Mutations in an antibody Fv against an iron dependent repressor

The target is the iron dependent repressor from Ruminococcus: MLTEPQKKYLITIYLLGQNGERVRTTDIADYLHVAKASAVKMCKKLIAEELIIKEPYRQITLTQKGVSEANGLFTPCVIIQEHLVSKIGLTAEKAGEISMLIASCADEETVEQIVSYALSQK

The starting Fv, numbered sequentially along each chain, is: VH: QVQLVQSGAEVKKPGASVKVSCKASGYTFTDSFIHWVRQAPGQGLEWMGRIYANLGDTKYAPRLQDRVTMTRDTSTSTVYMELSSLRSEDTAVYYCARALITRDLTIDVWGQGTTVTVSS VL: DVVMTQSPLSLPVTLGQPASISCKSSQSYQGIRGDVSLNWFQQRPGQSPRRLIYKGSNRDSGVPDRFSGSGSGTDFTLKISRVEAEDVGVYYCMQDWYDPKTFGQGTRLEIK

A model of the two together, with the target as the first chain:
Amino acid sequence: MLTEPQKKYLITIYLLGQNGERVRTTDIADYLHVAKASAVKMCKKLIAEELIIKEPYRQITLTQKGVSEANGLFTPCVIIQEHLVSKIGLTAEKAGEISMLIASCADEETVEQIVSYALSQK
Amino acid sequence: QVQLVQSGAEVKKPGASVKVSCKASGYTFTDSFIHWVRQAPGQGLEWMGRIYANLGDTKYAPRLQDRVTMTRDTSTSTVYMELSSLRSEDTAVYYCARALITRDLTIDVWGQGTTVTVSS
Amino acid sequence: DVVMTQSPLSLPVTLGQPASISCKSSQSYQGIRGDVSLNWFQQRPGQSPRRLIYKGSNRDSGVPDRFSGSGSGTDFTLKISRVEAEDVGVYYCMQDWYDPKTFGQGTRLEIK
């Protein structure tokens, strides 16, 4: 079972690595507003979970397992964010923050219920 | 150049423990997982578990988790596998094997093997 | 535990002829990509295993191009296009997607 911080990091790595962009531990730290040492420590834990590998120059890449886990978390995150913007009128920034919290903090059943509701509302 | 060198053969009695060492050289030890795989005489390969050399984090095969312990010493680039409460069916060649965290996480280099014989 | 079933278990081959080894898993890969993390090892008589193929089809450094891996889902194949004398040994498939990691029973390749 992944912890809340591990889920946050996976979503962040997936997001920052879109379009083939390289992801460094400093990029993760900056995005999440955490110390660089904290990001390095969490990435070691994600390596222990076999979800990322280490690249040269403090870069990291998701493994096949890592992509699968990250996609499962990220897809609800995007659906929820889109709903918050279009139906509730939040800014993209606020919708992104709240969707991240829901996707990383809420249990899977709750996230599924929220996603089902969002998809039903067109 | 990359090598995993294991400790020598051991003969043990049932109920004893054995501790096999695996010394890594030719690469950055902390950039690897070290797996342990055993092979009973005339049999196939059985995965026992692995250790992440950096953190010391372990995963063990469920069949063995109550009897196996893996540790490492980063100052000597050495991994240890200890198997307790030995039985005759634990007679096997024990291999350590490396998987790099900077590559594909698959086993790529094997040690020479350590024969452990358990007999009364 | 994922069971990996190899066939044949014994494979006598004439020098220069092709050889094919099947490996079937009891579970398929569950990710969003079709690729399976399946690996092939060769163990020559009296030696430690050696990696041949990793992640289904990638040849390890120094492995001759007569070795190839393929397959998806639950069905995987190792092929040797032309068997040479140094190919004698036991071949194992291994899955490393699920814990515990598991190997096939091995296929013993012999020259007849």

All structures and binding effects here are computed predictions, and experiments might show otherwise.

The first variant combines heavy-chain F33Y and T102I, and is predicted to be far worse than the starting design. Heavy-chain Phe33 originally rests against target Ile47, Ala48 and Glu50, and heavy-chain Thr102 against target Lys54. The mutations add a hydroxyl to the ring and replace a small polar side chain with a larger hydrophobic one. The variant cannot be placed reliably on the target, so neither change can be singled out.

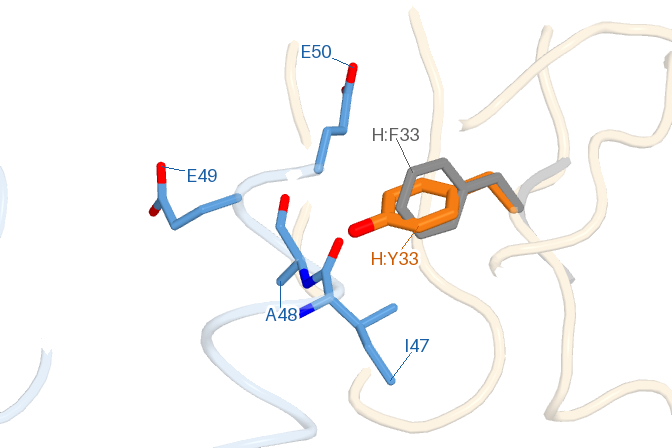
Heavy-chain F33Y, overlaid on the earlier pose, with the old side chain gray, the new one orange and target Ile47, Ala48, Glu49 and Glu50 blue. Only one of the repeated predictions is pictured each time, with dashes for its possible hydrogen bonds; a bond that most other predictions lack is treated as absent in the text.

For the variant with heavy-chain R50K and light-chain D96I, we would expect much weaker binding than the starting design's. Heavy-chain Arg50 donates a hydrogen bond to the backbone of target Ala48 and forms a salt bridge with target Glu50, while light-chain Asp96 only grazes target Lys65. Lysine keeps the positive charge, but no dependable bound structure emerges to show whether it keeps those bonds.

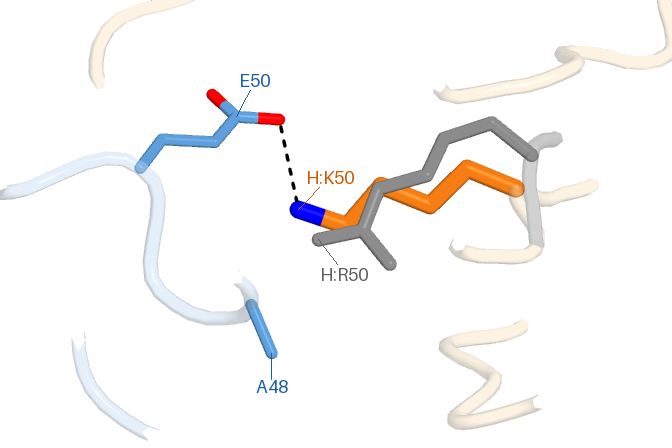
Heavy-chain R50K beside target Ala48 and Glu50.

The model says that heavy-chain Y52T with T102N greatly weakens the interface. In the starting design, heavy-chain Tyr52 covers target Ile47 and Ala48, and heavy-chain Thr102 meets target Lys54. Threonine offers much less surface than an aromatic ring and may leave that hydrophobic patch poorly covered. This is an inference, since the variant's placement is uncertain and the asparagine could also contribute.

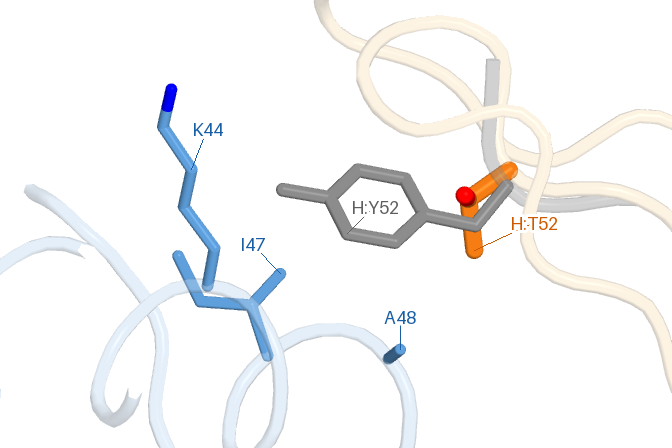
Heavy-chain Y52T with target Lys44, Ile47 and Ala48.

Against the starting design, heavy-chain T102V with light-chain Y29R is predicted to be far worse. Light-chain Tyr29 has no lasting target contact, and valine has nearly the shape of the threonine that lies against target Lys54, yet no reliable binding geometry results. Every replacement of heavy-chain Thr102 so far has fared badly, which hints that its hydroxyl matters, although each came with another mutation.

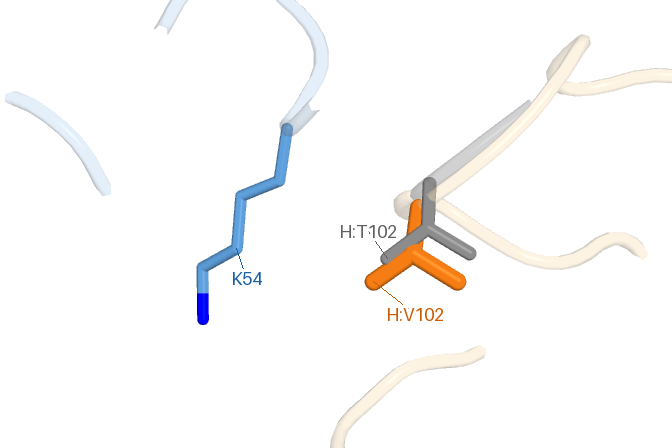
Heavy-chain T102V beside target Lys54.

With heavy-chain R103E and light-chain Y29L, we would expect much stronger binding than the starting design's. The mutated residues' own contacts explain little: heavy-chain Glu103 only brushes target Ile53, as the arginine did, and light-chain Leu29 just reaches target Gln64. Elsewhere, however, light-chain Arg33 now packs against target Val67, and light-chain Ser37 gains a hydrogen bond to target Gln64. The light-chain CDR1 loop may be settling better against this target helix. Both mutations are carried forward in what is now the best design so far.

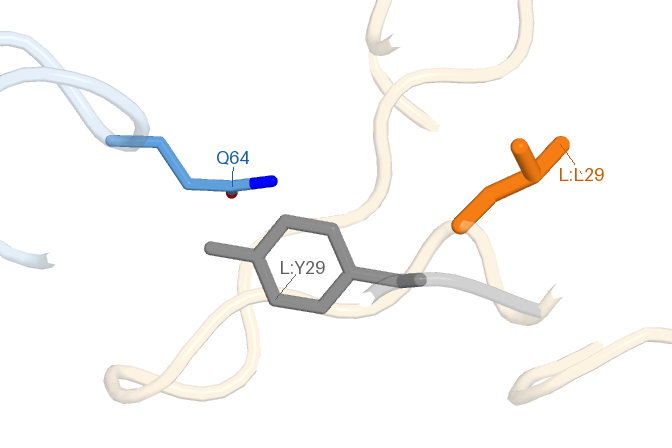
Light-chain Y29L beside target Gln64.

According to the model, adding heavy-chain N54D and I101T strengthens the interface. Heavy-chain Asn54 already lies against target Lys44, and the similarly sized aspartate keeps that contact while adding a salt bridge. Heavy-chain Thr101 gives up the isoleucine's packing against target Lys54, but retains both the contact with target Ile47 and the hydrogen bond between its own backbone and that of Lys54. The new charge pair is a plausible source of the gain, though it is not tested alone. Both mutations join the best design so far.

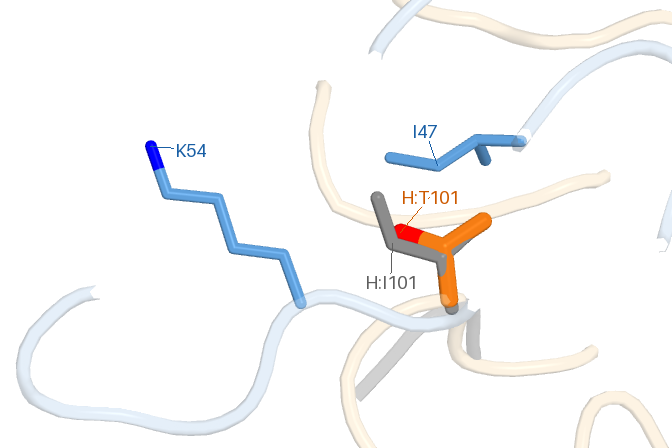
Heavy-chain I101T with target Ile47 and Lys54.

Compared with this new best design, heavy-chain R50N with light-chain V36W is predicted to be far worse. Short, neutral asparagine hardly reaches target Glu50, losing the arginine's salt bridge and its hydrogen bond to target Ala48. Light-chain Val36 makes a backbone hydrogen bond with target Gln64, whereas the bulky tryptophan holds no steady contact. Light-chain Ile32 and Arg33 also let go of target Asn71 and Val67, respectively, so both chains lose contacts.

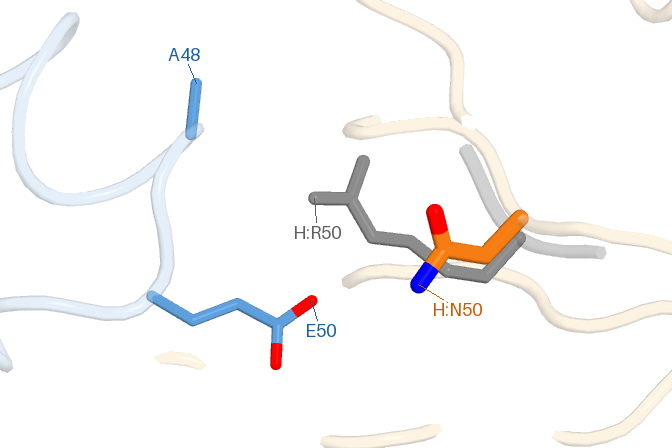
Heavy-chain R50N with target Ala48 and Glu50.

For heavy-chain L55D with light-chain V36T, expected binding is much weaker than that of the best design so far. Heavy-chain Leu55 lies against target Lys44 and Lys45, but aspartate only skims Lys44. Light-chain Thr36 preserves the backbone hydrogen bond to target Gln64, and heavy-chain Lys59 switches its salt bridge from target Glu50 to Glu49. The lost leucine packing is a likely cost: lysine has a long hydrocarbon stem, so a hydrophobic neighbor can suit it better than an opposite charge.

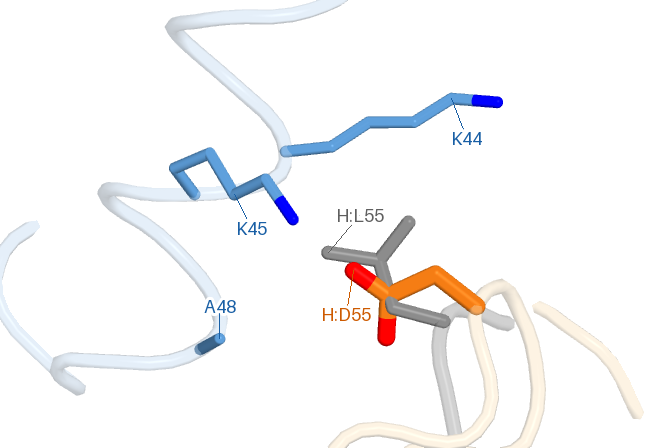
Heavy-chain L55D with target Lys44, Lys45 and Ala48.

The model says that heavy-chain D57M with light-chain D96R leaves the interface about as strong as in the best design so far. Methionine rests on target Ala48 just as the aspartate does, and light-chain residue 96 trades a glancing contact with target Lys65 for one with target Glu50. Light-chain Trp97 loses its backbone hydrogen bond to Lys65, while light-chain Lys101 escapes that residue's like charge. These effects may cancel, and neither mutation is kept.

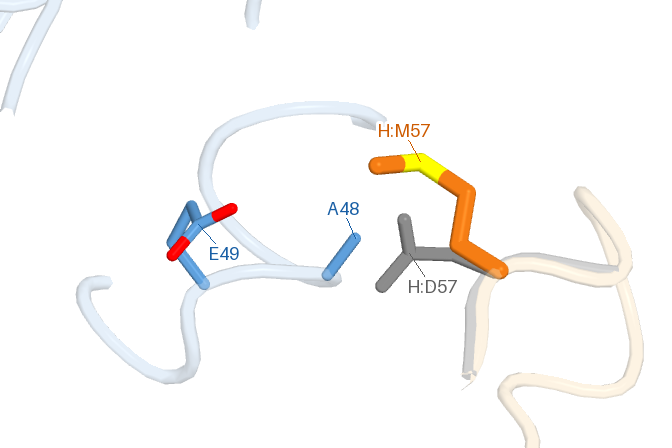
Heavy-chain D57M beside target Ala48 and Glu49.

Relative to the best design so far, heavy-chain D54S with light-chain R33G is predicted to be far worse. Serine loses the aspartate's packing and salt bridge with target Lys44, and glycine has no side chain to replace the arginine against target Val67. The Fv shifts, and light-chain Trp97 parts from target Ser68. The two replaced residues may help anchor the Fv on separate target helices.

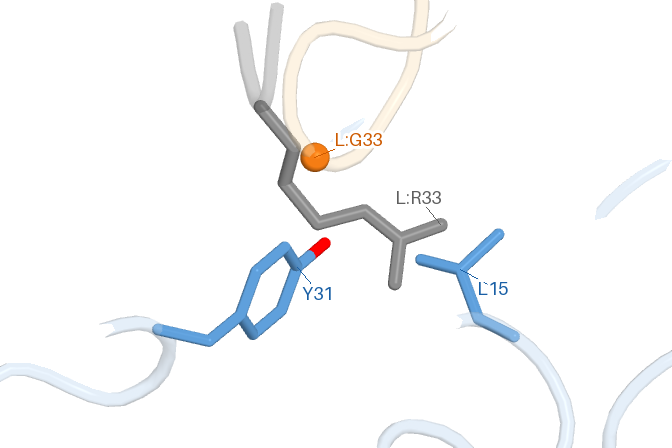
Light-chain R33G with target Leu15 and Tyr31, the earlier binder overlaid on the new pose.

For heavy-chain Y52E with light-chain G31F, we would expect binding far below that of the best design so far. Glutamate puts a charge where heavy-chain Tyr52 covers the nonpolar target Ile47 and Ala48. Phenylalanine adds bulk and restricts the backbone at light-chain Gly31, which lightly touches target Gln64. Either could be disruptive, and the modelled complex is too uncertain to distinguish them.

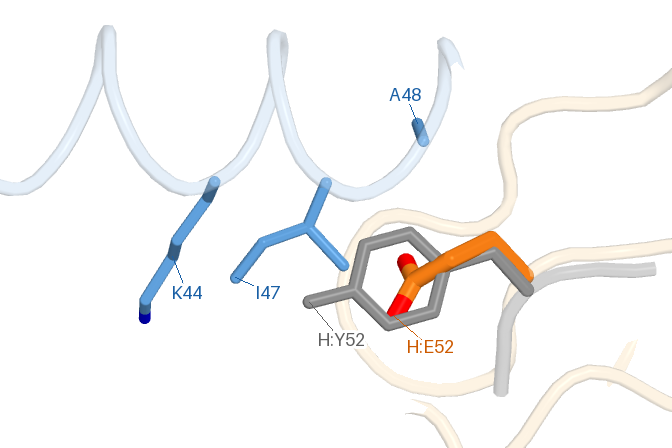
Heavy-chain Y52E with target Lys44, Ile47 and Ala48.

In the model, light-chain V36Y with K101E greatly weakens the interface of the best design so far. Tyrosine loses the valine's backbone hydrogen bond to target Gln64, as tryptophan did. Light-chain Lys101 normally pairs with target Glu50, despite lying near target Lys65. The glutamate instead pairs with target Arg58, with the Fv bound in a different orientation. Reversing the charge beside Glu50 may disfavor the original arrangement, and a new salt bridge need not make up for that.

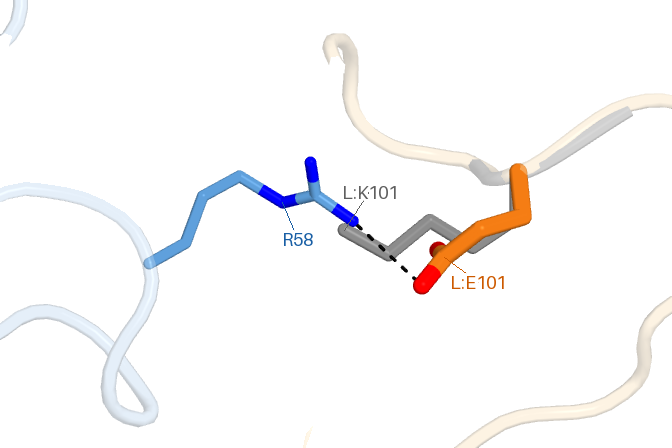
Light-chain K101E with target Arg58, the earlier binder overlaid on the new pose.

Set against the best design so far, heavy-chain R50K with Y52V is predicted to be worse. Lysine here reproduces the arginine's hydrogen bond to target Ala48 and salt bridge with target Glu50. Valine still touches Ala48 but, unlike tyrosine, misses target Ile47. Heavy-chain Asp57 also leaves Ala48, and heavy-chain Lys59 loses its salt bridge with Glu50. The contacts suggest that a small hydrophobic residue only partly replaces the ring, although the lysine may share the cost.

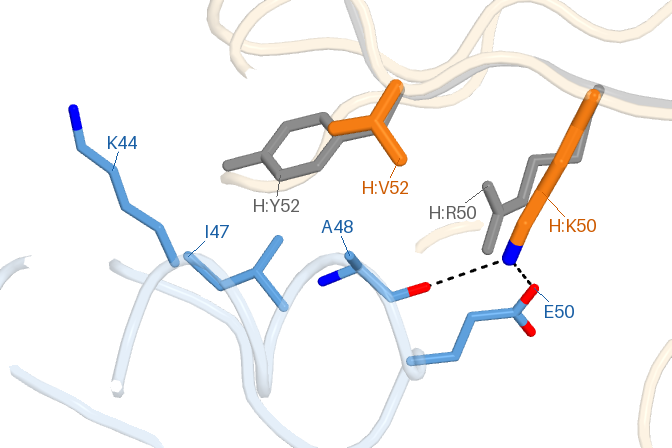
Heavy-chain R50K and Y52V with target Lys44, Ile47, Ala48 and Glu50.

With heavy-chain Y52H and light-chain S37T, we would expect much weaker binding than the best design so far offers. Histidine is aromatic, but smaller and more polar than the tyrosine covering target Ile47 and Ala48. Threonine keeps a hydroxyl like the one on light-chain Ser37, which hydrogen-bonds to target Gln64, but adds a methyl group. No trustworthy bound arrangement is found, so the cause remains open.

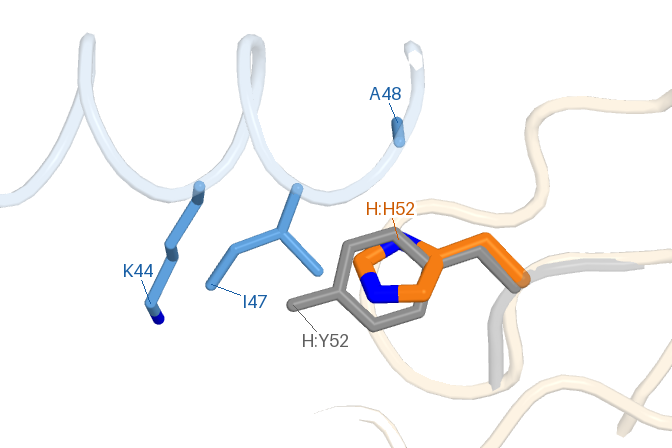
Heavy-chain Y52H with target Lys44, Ile47 and Ala48.

The model says that heavy-chain L105M with light-chain W97F leaves binding on par with the best design so far. Heavy-chain Leu105 contacts target Glu50, Ile53 and Thr63; methionine keeps the first two and exchanges Thr63 for Ile47. Phenylalanine retains the tryptophan's packing against target Gln64 and Lys65, but not its contact with Ser68 or its backbone hydrogen bond to Lys65. Both sites seem to tolerate similar hydrophobic side chains, but the mutations are not retained.

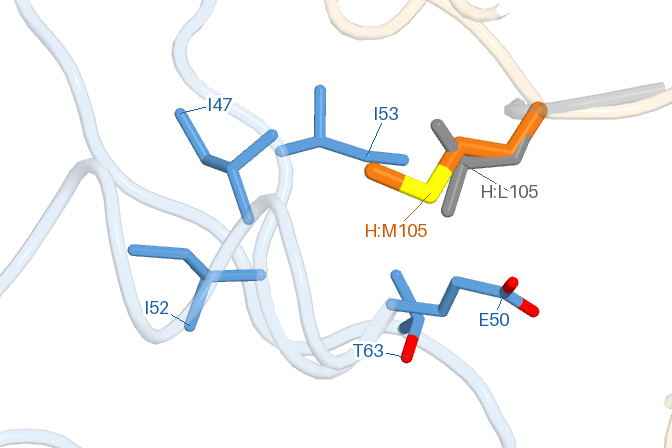
Heavy-chain L105M among target Ile47, Glu50, Ile52, Ile53 and Thr63.

Heavy-chain Y52F with light-chain S37L is predicted to be roughly equivalent to the best design so far. Phenylalanine covers target Ile47 and Ala48 as tyrosine does, suggesting that the ring matters more than the hydroxyl. Leucine trades the serine's hydrogen bond to target Gln64 for packing against target Lys65. The backbone hydrogen bond to Lys65 passes from light-chain Trp97 to light-chain Asp96, which also approaches the like charge of target Glu50. Neither mutation is carried forward.

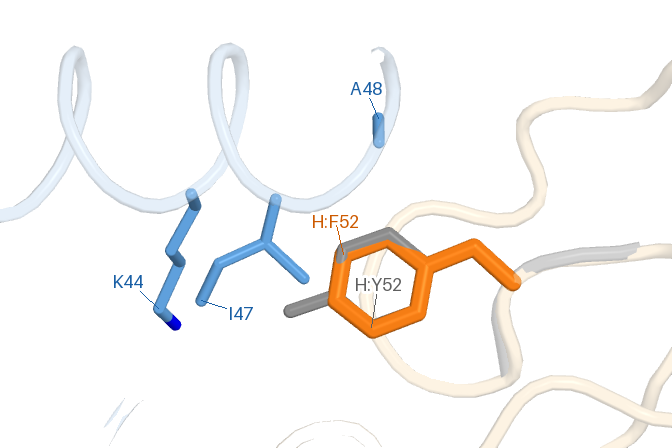
Heavy-chain Y52F with target Lys44, Ile47 and Ala48.

For heavy-chain R50A with K59M, we would expect binding much weaker than that of the best design so far. Heavy-chain Arg50 and Lys59 both form salt bridges with target Glu50, and the arginine also bonds to the backbone of target Ala48. Neither new side chain can do these jobs, and the Fv has no convincing placement. Losing both charges probably outweighs any relief of repulsion between Lys59 and target Lys65.

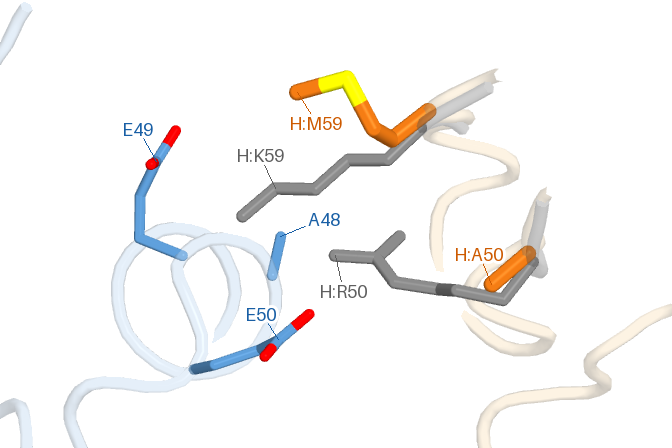
Heavy-chain R50A and K59M, overlaid on the earlier pose, with target Ala48, Glu49 and Glu50.

The best design overall carries heavy-chain N54D, I101T and R103E with light-chain Y29L. It is predicted to bind far better than the starting design, and its interface is modelled with moderate confidence. Its sequence is: VH: QVQLVQSGAEVKKPGASVKVSCKASGYTFTDSFIHWVRQAPGQGLEWMGRIYADLGDTKYAPRLQDRVTMTRDTSTSTVYMELSSLRSEDTAVYYCARALTTEDLTIDVWGQGTTVTVSS VL: DVVMTQSPLSLPVTLGQPASISCKSSQSLQGIRGDVSLNWFQQRPGQSPRRLIYKGSNRDSGVPDRFSGSGSGTDFTLKISRVEAEDVGVYYCMQDWYDPKTFGQGTRLEIK

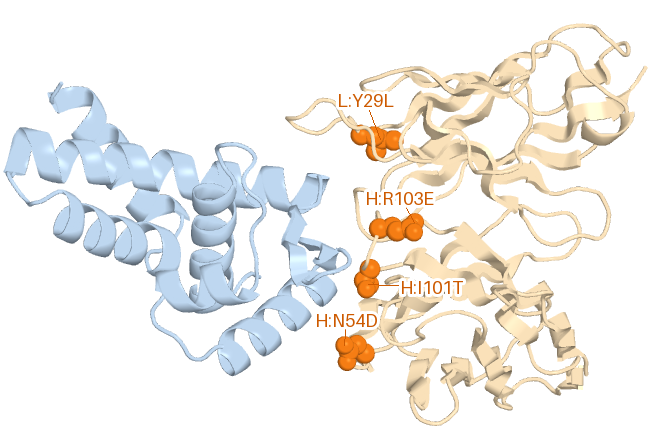
The whole final complex, with the target pale blue, the binder pale orange and side chains that differ from the start as orange spheres.

Because the mutations come in pairs, preferences at single positions remain inferences. The predictions favor positive charges around target Glu50, supplied by heavy-chain Arg50 and Lys59 and light-chain Lys101. Over target Ile47 and Ala48, they favor phenylalanine at heavy-chain 33 and tyrosine or phenylalanine at heavy-chain 52. Target Lys44 is best met by both an acid at heavy-chain 54 and a hydrophobic residue at heavy-chain 55. Heavy-chain 101 supplies a backbone hydrogen bond to target Lys54, and heavy-chain 105 accepts leucine or methionine against target Ile53. Along the target helix from Gln64 to Asn71, the predictions favor an aromatic residue at light-chain 97 and a closely fitting light-chain CDR1 that includes Ile32, Arg33 and Val36.

They disfavor removing or reversing the positive charges around target Glu50, small or polar replacements at heavy-chain 52, an acid at heavy-chain 55, bulky rings at light-chain 36 and, more tentatively, any of the tested replacements for heavy-chain Thr102.